Substitutions in a nanobody against a DUF433 domain-containing protein

The target is a DUF433 domain-containing protein from the Microgenomates group.

Target sequence: MHTYQIFSVEGNEIPFIPKKLFSEYPDIVSDLNIHSGWPCIKNTRIKATDIFMAQVLKGYGIEKMVLDFKSMSIKVTKKELEEACRFTIEWLHALNEKKTTKTSK

Starting nanobody, numbered sequentially along the chain: QVQLVESGGGLVQPGGSLRLSCAASGFTFEGALMNWYRQVPGQGLEWVTSIAFFGYTAYADSVKGRFTVSRDNPKSTVSLQMNSLKPEDTGVYYCMAEVFDGTVTYHWGQGTQVTVSS

A model of the two together, with the target as the first chain:
């Protein structure tokens, strides 16, 4: 039986993730030994949410990210970075759908 | 326009600690890959560590576990905490920014001297 715990953001709790997202984005994985299971690009410690936030909040383009990771000798592809962003967008959408189907009075 | 100013170097005994700082201006700091390099006497320039905007870091094998790089994006600073210092860490430490503005440009500070000697 899987148990998802939702901590506060400060408590590092992972919000609900539909299992189908990992099927749709096989390069994004959850490993409990890497960032406590936060979704990361396969074979890296790069959280998908960090890539999305860098692109969205600061306009940090995917091309520049590829160059930075290459300079740091970290193997990651443009495709994987794009998938990290798409995974995060779909995750946020799923969380919003879950929130809108709950009755809070 | 681009300026990188290192500080915090000095003389320290083996096993000691130092904290270097690099103050940056004249470019979009958040978009830059920030690096520390060092010039060890009698050797070429050696990469020490890098830190990306989102905090992702990489370290040379010779400093892993002893050195910690950090950045404060609102203050446009990068720091290097150096612990368990060894005589072979002696050198001039340079802050370097890799800035993308259509192509990658490289900007260097003046360096700060670190001397580890008993």
């Amino acid at each position: 039986m899987h148990t998802y715990q939702i901590f506060s953001v400060e408590g590092n709790e992972i919000p609900f993730i539909p299992k189908k997202l990992f099927s749709e984005y096989p390069d994004i994985v959850s490993d409990l030994n890497i960032h406590s299971g936060w979704p990361c690009i396969k074979n890296t410690r790069i959280k998908a949410t960090d890539i999305f936030m860098a692109q969205v909040l600061k306009g940090y383009g995917i091309e520049k990210m590829v160059l930075d990771f290459k300079s740091m000798s970290i193997k990651v592809t443009k495709k994987e970075l794009e998938e990290a962003c798409r995974f995060t967008i779909e995750w946020l959408h799923a969380l919003n759908e879950k929130k809108t189907t709950k009755t809070s009075k | 326009q681009v300026q990188l100013v290192e500080s915090g170097g000095g003389l320290v005994q083996p096993g000691g600690s130092l904290r270097l700082s690099c103050a940056a201006s004249g470019f979009t700091f958040e978009g830059a890959l920030m690096n520390w390099y060092r010039q060890v006497p009698g050797q070429g320039l050696e990469w020490v560590t890098s830190i990306a905007f989102f905090g992702y870091t990489a370290y040379a094998d010779s400093v892993k576990g002893r050195f910690t790089v950090s950045r404060d994006n609102p203050k446009s600073t990068v720091s290097l905490q150096m612990n368990s210092l060894k005589p072979e860490d002696t050198g001039v430490y340079y802050c370097m920014a890799e800035v993308f503005d259509g192509t990658v440009t490289y900007h260097w500070g003046q360096g700060t001297q670190v001397t580890v000697s008993s």

Every structure and binding effect here is a prediction from computer-modelled interfaces, not a measurement.

The first step, L33A+F53S, is predicted to bind worse than the starting design. The nanobody's Leu33 in CDR1 lies against target Asp68 and Met72, and its Phe53 in CDR2 against target Ala54 and Tyr60. With both shortened, no reliable pose emerges, plausibly because too much nonpolar surface is gone.

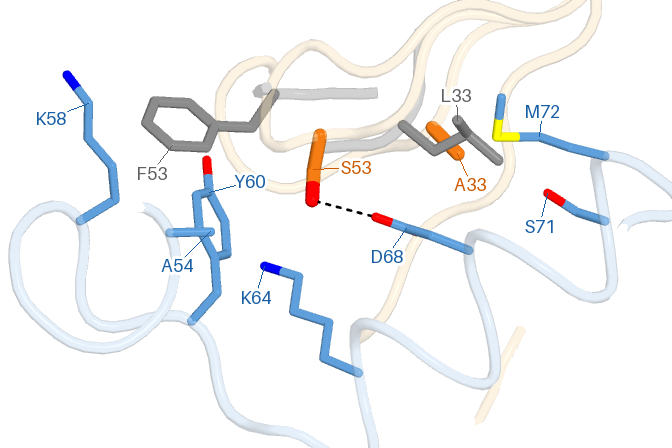
L33A+F53S near target Ala54, Tyr60, Asp68 and Met72, with old side chains gray, new ones orange and target residues blue. Here and below, any dashes link polar atoms that lie close in one sampled model; only those that persist from model to model count as bonds in the text.

E30D+L33F also gives worse predicted binding than the start. The nanobody's Glu30 in CDR1 rests against target Lys58, and aspartate has less reach, while a ring at 33 might crowd target Asp68 and Met72. The placement is too uncertain to check either idea.

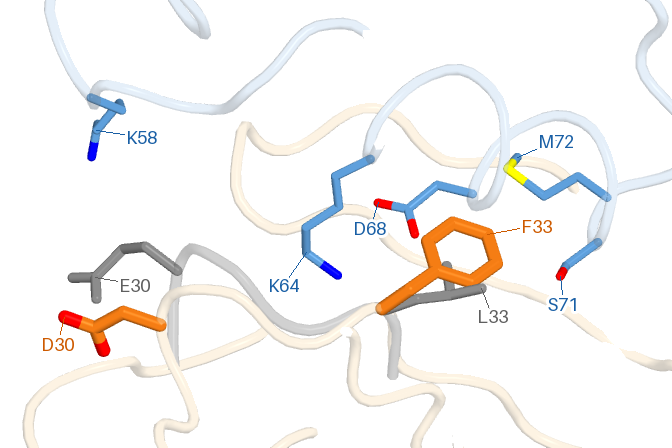
E30D+L33F near target Lys58, Asp68 and Met72.

With F53H+E98V, the prediction is for worse binding. Histidine makes the ring facing target Ala54 and Tyr60 more polar, and valine cannot make the hydrogen bond that Glu98 in CDR3 offers target Ser71. The variant finds no dependable pose.

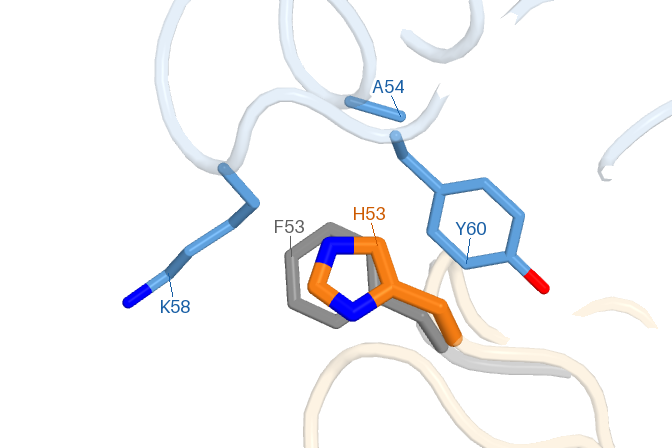
F53H, laid onto the earlier pose, with target Ala54, Lys58 and Tyr60.

F54L+E98R is predicted to bind far better and becomes the best design so far. In CDR2, Phe54 touches target Asp50, Ile51 and Ala54, whereas leucine keeps only Asp50. Arg98 retains the hydrogen bond to target Ser71, adds a salt bridge to Asp68, and both leans on Leu67 and hydrogen-bonds to its backbone. A long, positive side chain should suit that acidic spot better than glutamate, although this step cannot divide the credit between the substitutions. Both carry forward.

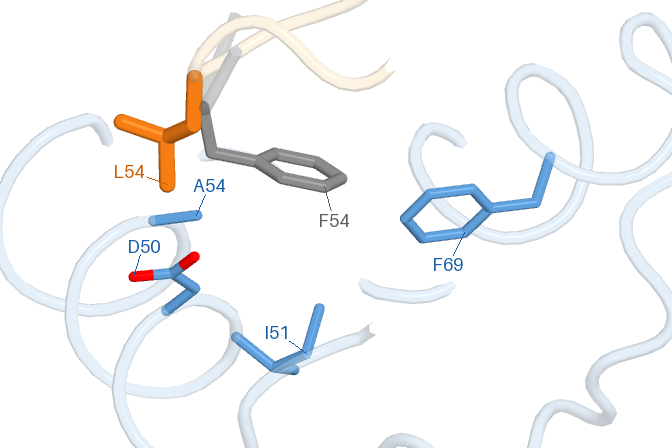
F54L with target Asp50, Ile51, Ala54 and Phe69.

Y56S is expected to bind far worse. In the best design so far, Tyr56 in CDR2 sits against target Ile46, Asp50 and Phe69 and hydrogen-bonds to Asp50 and the Lys47 backbone. Serine has a hydroxyl but is probably too short to serve those partners, and the modelled pose becomes unreliable.

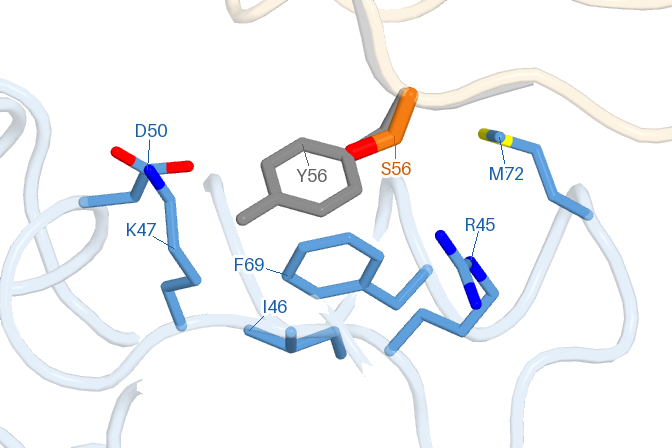
Y56S, laid onto the earlier pose, with target Ile46, Lys47, Asp50 and Phe69.

Predicted binding is far worse with E30V. The nanobody's Glu30 now forms a salt bridge with target Lys58, while Val30 manages only a hydrogen bond from its backbone to target Tyr60. A branched, uncharged side chain may be a poor neighbor for that lysine.

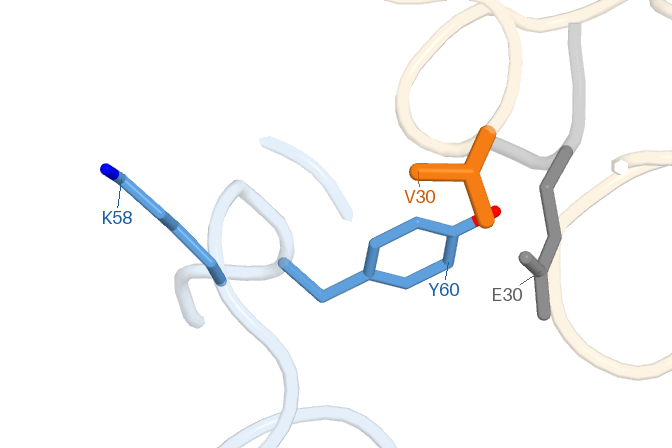
E30V with target Lys58 and Tyr60.

F53R is predicted to bind far worse. The nanobody's Phe53 is by now nestled among target Ile51, Ala54, Tyr60, Met65 and Phe69. Putting a charge into such a hydrophobic pocket is likely costly, and no trustworthy pose results.

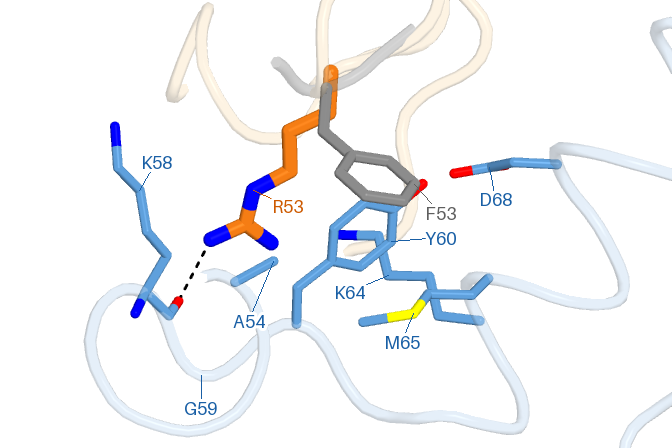
F53R with target Ala54, Tyr60, Lys64 and Met65.

R98V leaves the nanobody binding far worse in the prediction. The arginine's links to target Leu67, Asp68 and Ser71 vanish, valine makes no consistent contact, and the nanobody docks differently. As a lone substitution, this is direct evidence that the modelled interface relies on Arg98.

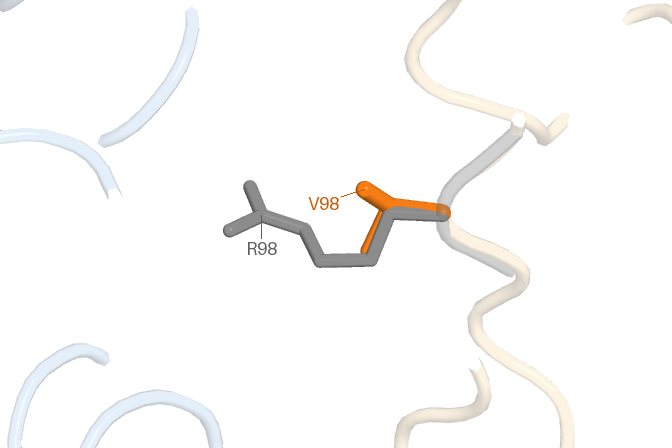
R98V, with the old nanobody laid onto the new pose and no target residue close enough to draw.

For Y56F+R98Q+F100L, computed binding is far worse. Phenylalanine at 56 lacks the hydroxyl for hydrogen bonding near target Lys47 and Asp50, and glutamine at 98 has no charge to pair with target Asp68. Leucine replaces the CDR3 ring that lies on target Lys64 and Leu67. Without a settled pose, these possible costs cannot be separated.

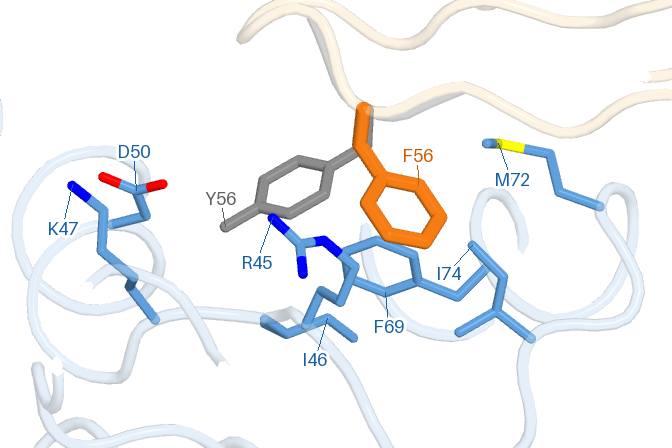
Y56F, laid onto the earlier pose, with target Ile46, Lys47, Asp50 and Phe69.

F53I+L54Y+F100L is predicted to bind far worse. The nanobody's Ile53 touches target Lys58 and Tyr60 but loses Ile51, Ala54, Met65 and Phe69, and its Leu100 keeps target Lys64 but lets go of Leu67. Tyr54 actually spreads beyond target Asp50 to Met53 and Ala54, so the two lost phenylalanine rings seem the likelier cause.

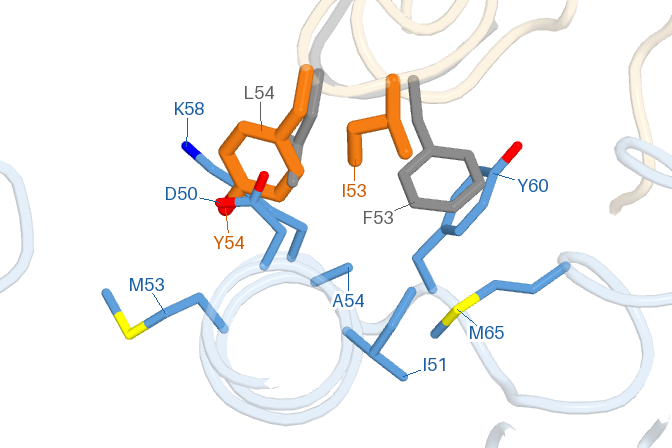
F53I+L54Y with target Asp50, Met53, Ala54, Lys58 and Tyr60.

A58G is predicted to bind better and is kept in the best design so far. Ala58 in CDR2 rests on target Met72. Glycine only grazes it, but the nanobody's framework Trp47 now meets that methionine. Removing the methyl group may make room for the larger tryptophan surface.

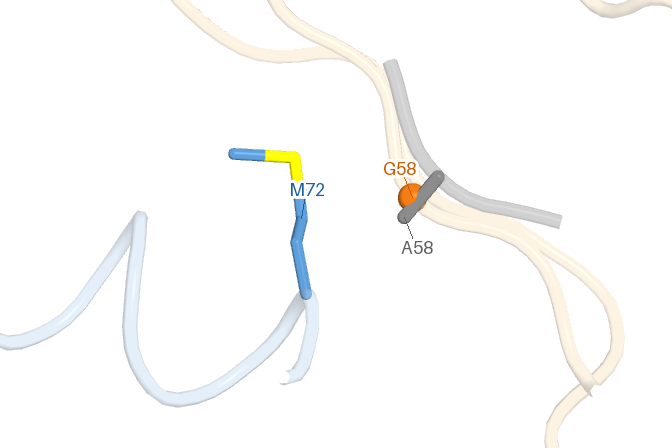
A58G with target Met72.

F53H on this background gives far worse predicted binding. The nanobody's His53 still touches target Ala54 and Tyr60 but loses Ile51, Met65 and Phe69, and a new contact between its Tyr56 and target Met72 does not compensate. The pocket appears to need a ring as large and nonpolar as phenylalanine's.

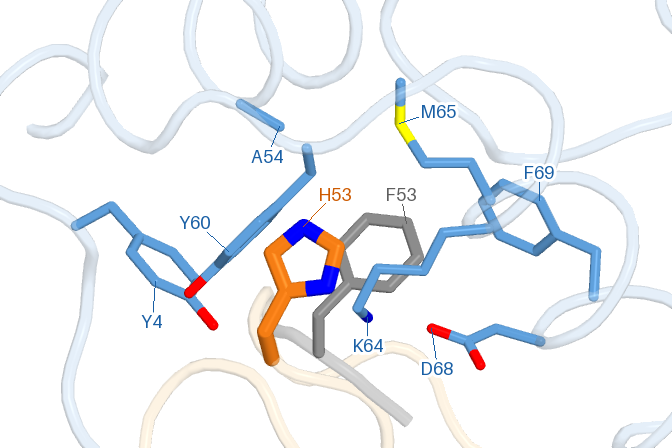
F53H with target Ala54, Tyr60, Met65 and Phe69.

Y56G+R98K is expected to bind far worse. Glycine removes the entire side chain that engages target Ile46, Lys47, Asp50 and Phe69, while lysine keeps the charge at 98 but has a smaller hydrogen-bonding head. No convincing pose forms, and the loss of tyrosine alone could account for that.

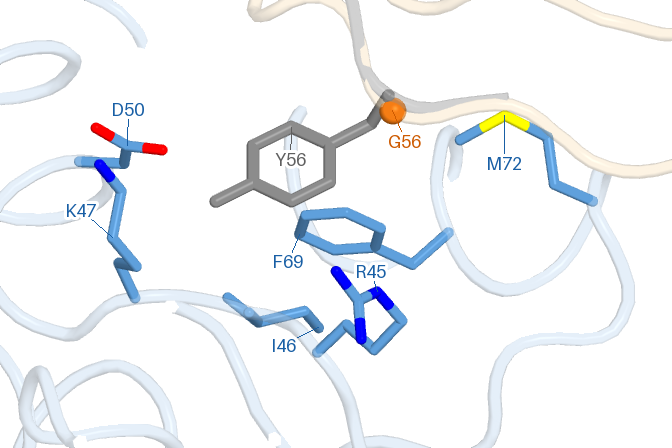
Y56G, laid onto the earlier pose, with target Ile46, Lys47, Asp50 and Phe69.

With G55S+G58A+R98Q, the nanobody is predicted to bind far worse. Gly55 in CDR2 has no regular target contact, and alanine at 58 restores the methyl beside target Met72. Giving up arginine's salt bridge to target Asp68 is the most obvious liability, but the pose is uncertain and the substitutions come together.

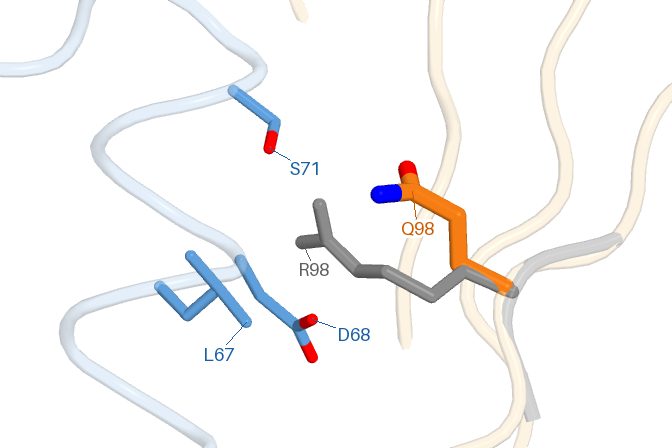
R98Q, laid onto the earlier pose, with target Leu67, Asp68 and Ser71.

L54I+R98K yields far worse predicted binding. The nanobody's Lys98 keeps the salt bridge to target Asp68 but loses Leu67 and Ser71, and residue 54 shifts from target Asp50 and Met53 to Ala54 and Tyr60. Elsewhere, Leu33 gains target Met72, but Glu30 loses its salt bridge and Phe53 parts from target Met65 and Phe69. Charge alone may not be enough at 98, though the branched isoleucine could also be disturbing CDR2.

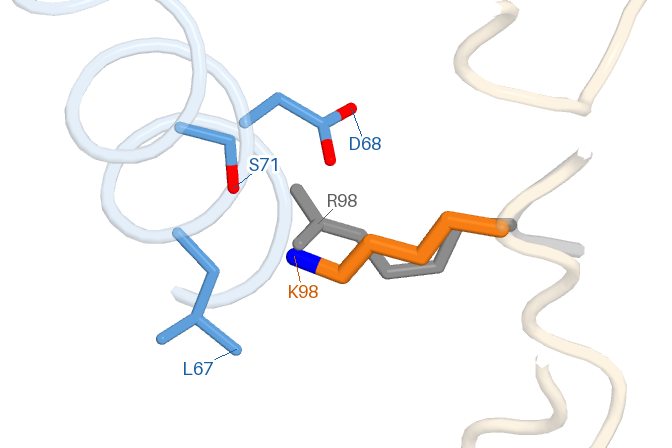
R98K with target Leu67, Asp68 and Ser71.

Y56D+T57G+G58V is predicted to bind far worse, with no clear docking position. Aspartate replaces the ring at 56 and would bring a negative charge close to target Asp50. The nanobody's Thr57 only brushes target Met72 and Ile74, so glycine there may mostly loosen CDR2, while valine at 58 could crowd Met72.

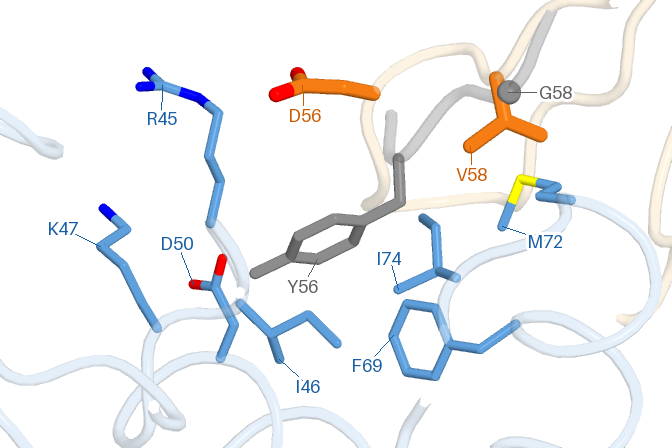
Y56D and G58V, laid onto the earlier pose, with target Ile46, Asp50, Phe69 and Met72.

E30D+L54F+G55S improves predicted binding, and all three substitutions are kept. The nanobody's restored Phe54 covers target Ala54 and Lys58 as well as the Asp50 and Met53 that leucine reaches. Asp30 gives up the salt bridge to target Lys58 and only skims Tyr60, so that bridge is dispensable in this combination. Ser55, like glycine, makes no lasting contact. The broader ring is a plausible source of the gain, but it is not tested alone.

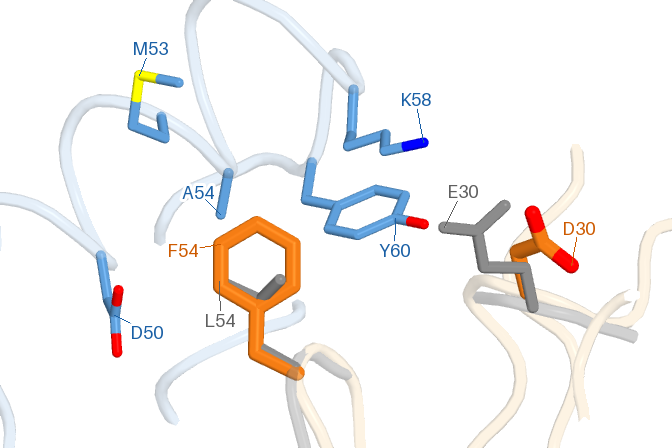
E30D+L54F with target Asp50, Met53, Ala54, Lys58 and Tyr60.

Predicted binding is far worse for S50Q+F54I+T57Q. Glutamine adds bulk at CDR2 positions 50 and 57, where serine rests on target Met72 and threonine just reaches Met72 and Ile74. Isoleucine removes the ring lying across target Asp50, Met53, Ala54 and Lys58. Crowding and lost packing could both contribute, but no reliable pose shows which.

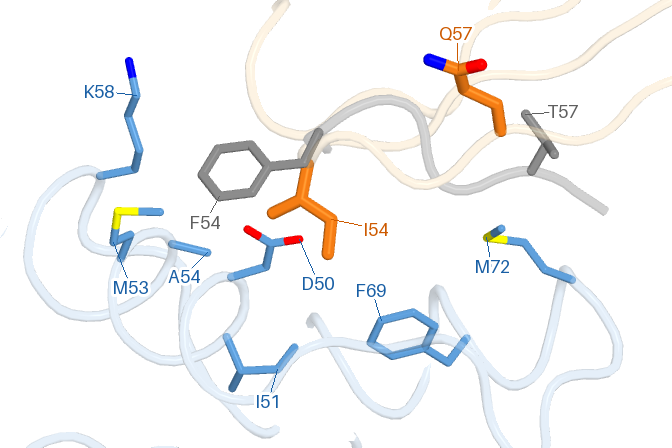
F54I+T57Q with target Asp50, Met53, Ala54, Lys58 and Met72.

The best design overall is the one from the E30D+L54F+G55S step. It differs from the start by E30D+G55S+A58G+E98R, has a confidently modelled interface, and is predicted to bind far better.

Final sequence: QVQLVESGGGLVQPGGSLRLSCAASGFTFDGALMNWYRQVPGQGLEWVTSIAFFSYTGYADSVKGRFTVSRDNPKSTVSLQMNSLKPEDTGVYYCMARVFDGTVTYHWGQGTQVTVSS

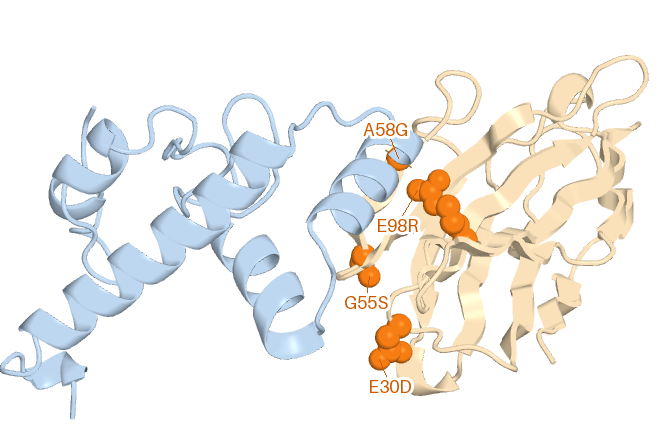
The final complex, with the target pale blue, the nanobody pale orange and side chains that differ from the start as orange spheres.

Against this target, the predictions favor a binder with an aromatic CDR2 and an arginine in CDR3. Phe53 fills the target's hydrophobic pocket of Ile51, Ala54, Tyr60, Met65 and Phe69. Tyr56 combines packing on target Ile46 and Phe69 with hydrogen bonds to Asp50 and the Lys47 backbone. Arg98 supplies the reach, charge and hydrogen bonding for target Leu67, Asp68 and Ser71.

Around that core, the favored design has Phe54 along the target helix from Asp50 to Lys58, though leucine is workable there, and Phe100 on target Lys64 and Leu67. In its CDR1, Leu33 meets target Asp68, the Gly31 backbone hydrogen-bonds to target Tyr60 and Lys64, and position 30 stays acidic. Small residues at 50, 52 and especially 58 appear to let target Met72 settle against the binder's Trp47.

The predictions argue most clearly against histidine or arginine at 53, serine at 56, and valine at 30 or 98. Lysine or glutamine at 98, isoleucine at 54, leucine at 100 and added bulk around target Met72 also look unfavorable, but that evidence comes only from combined substitutions.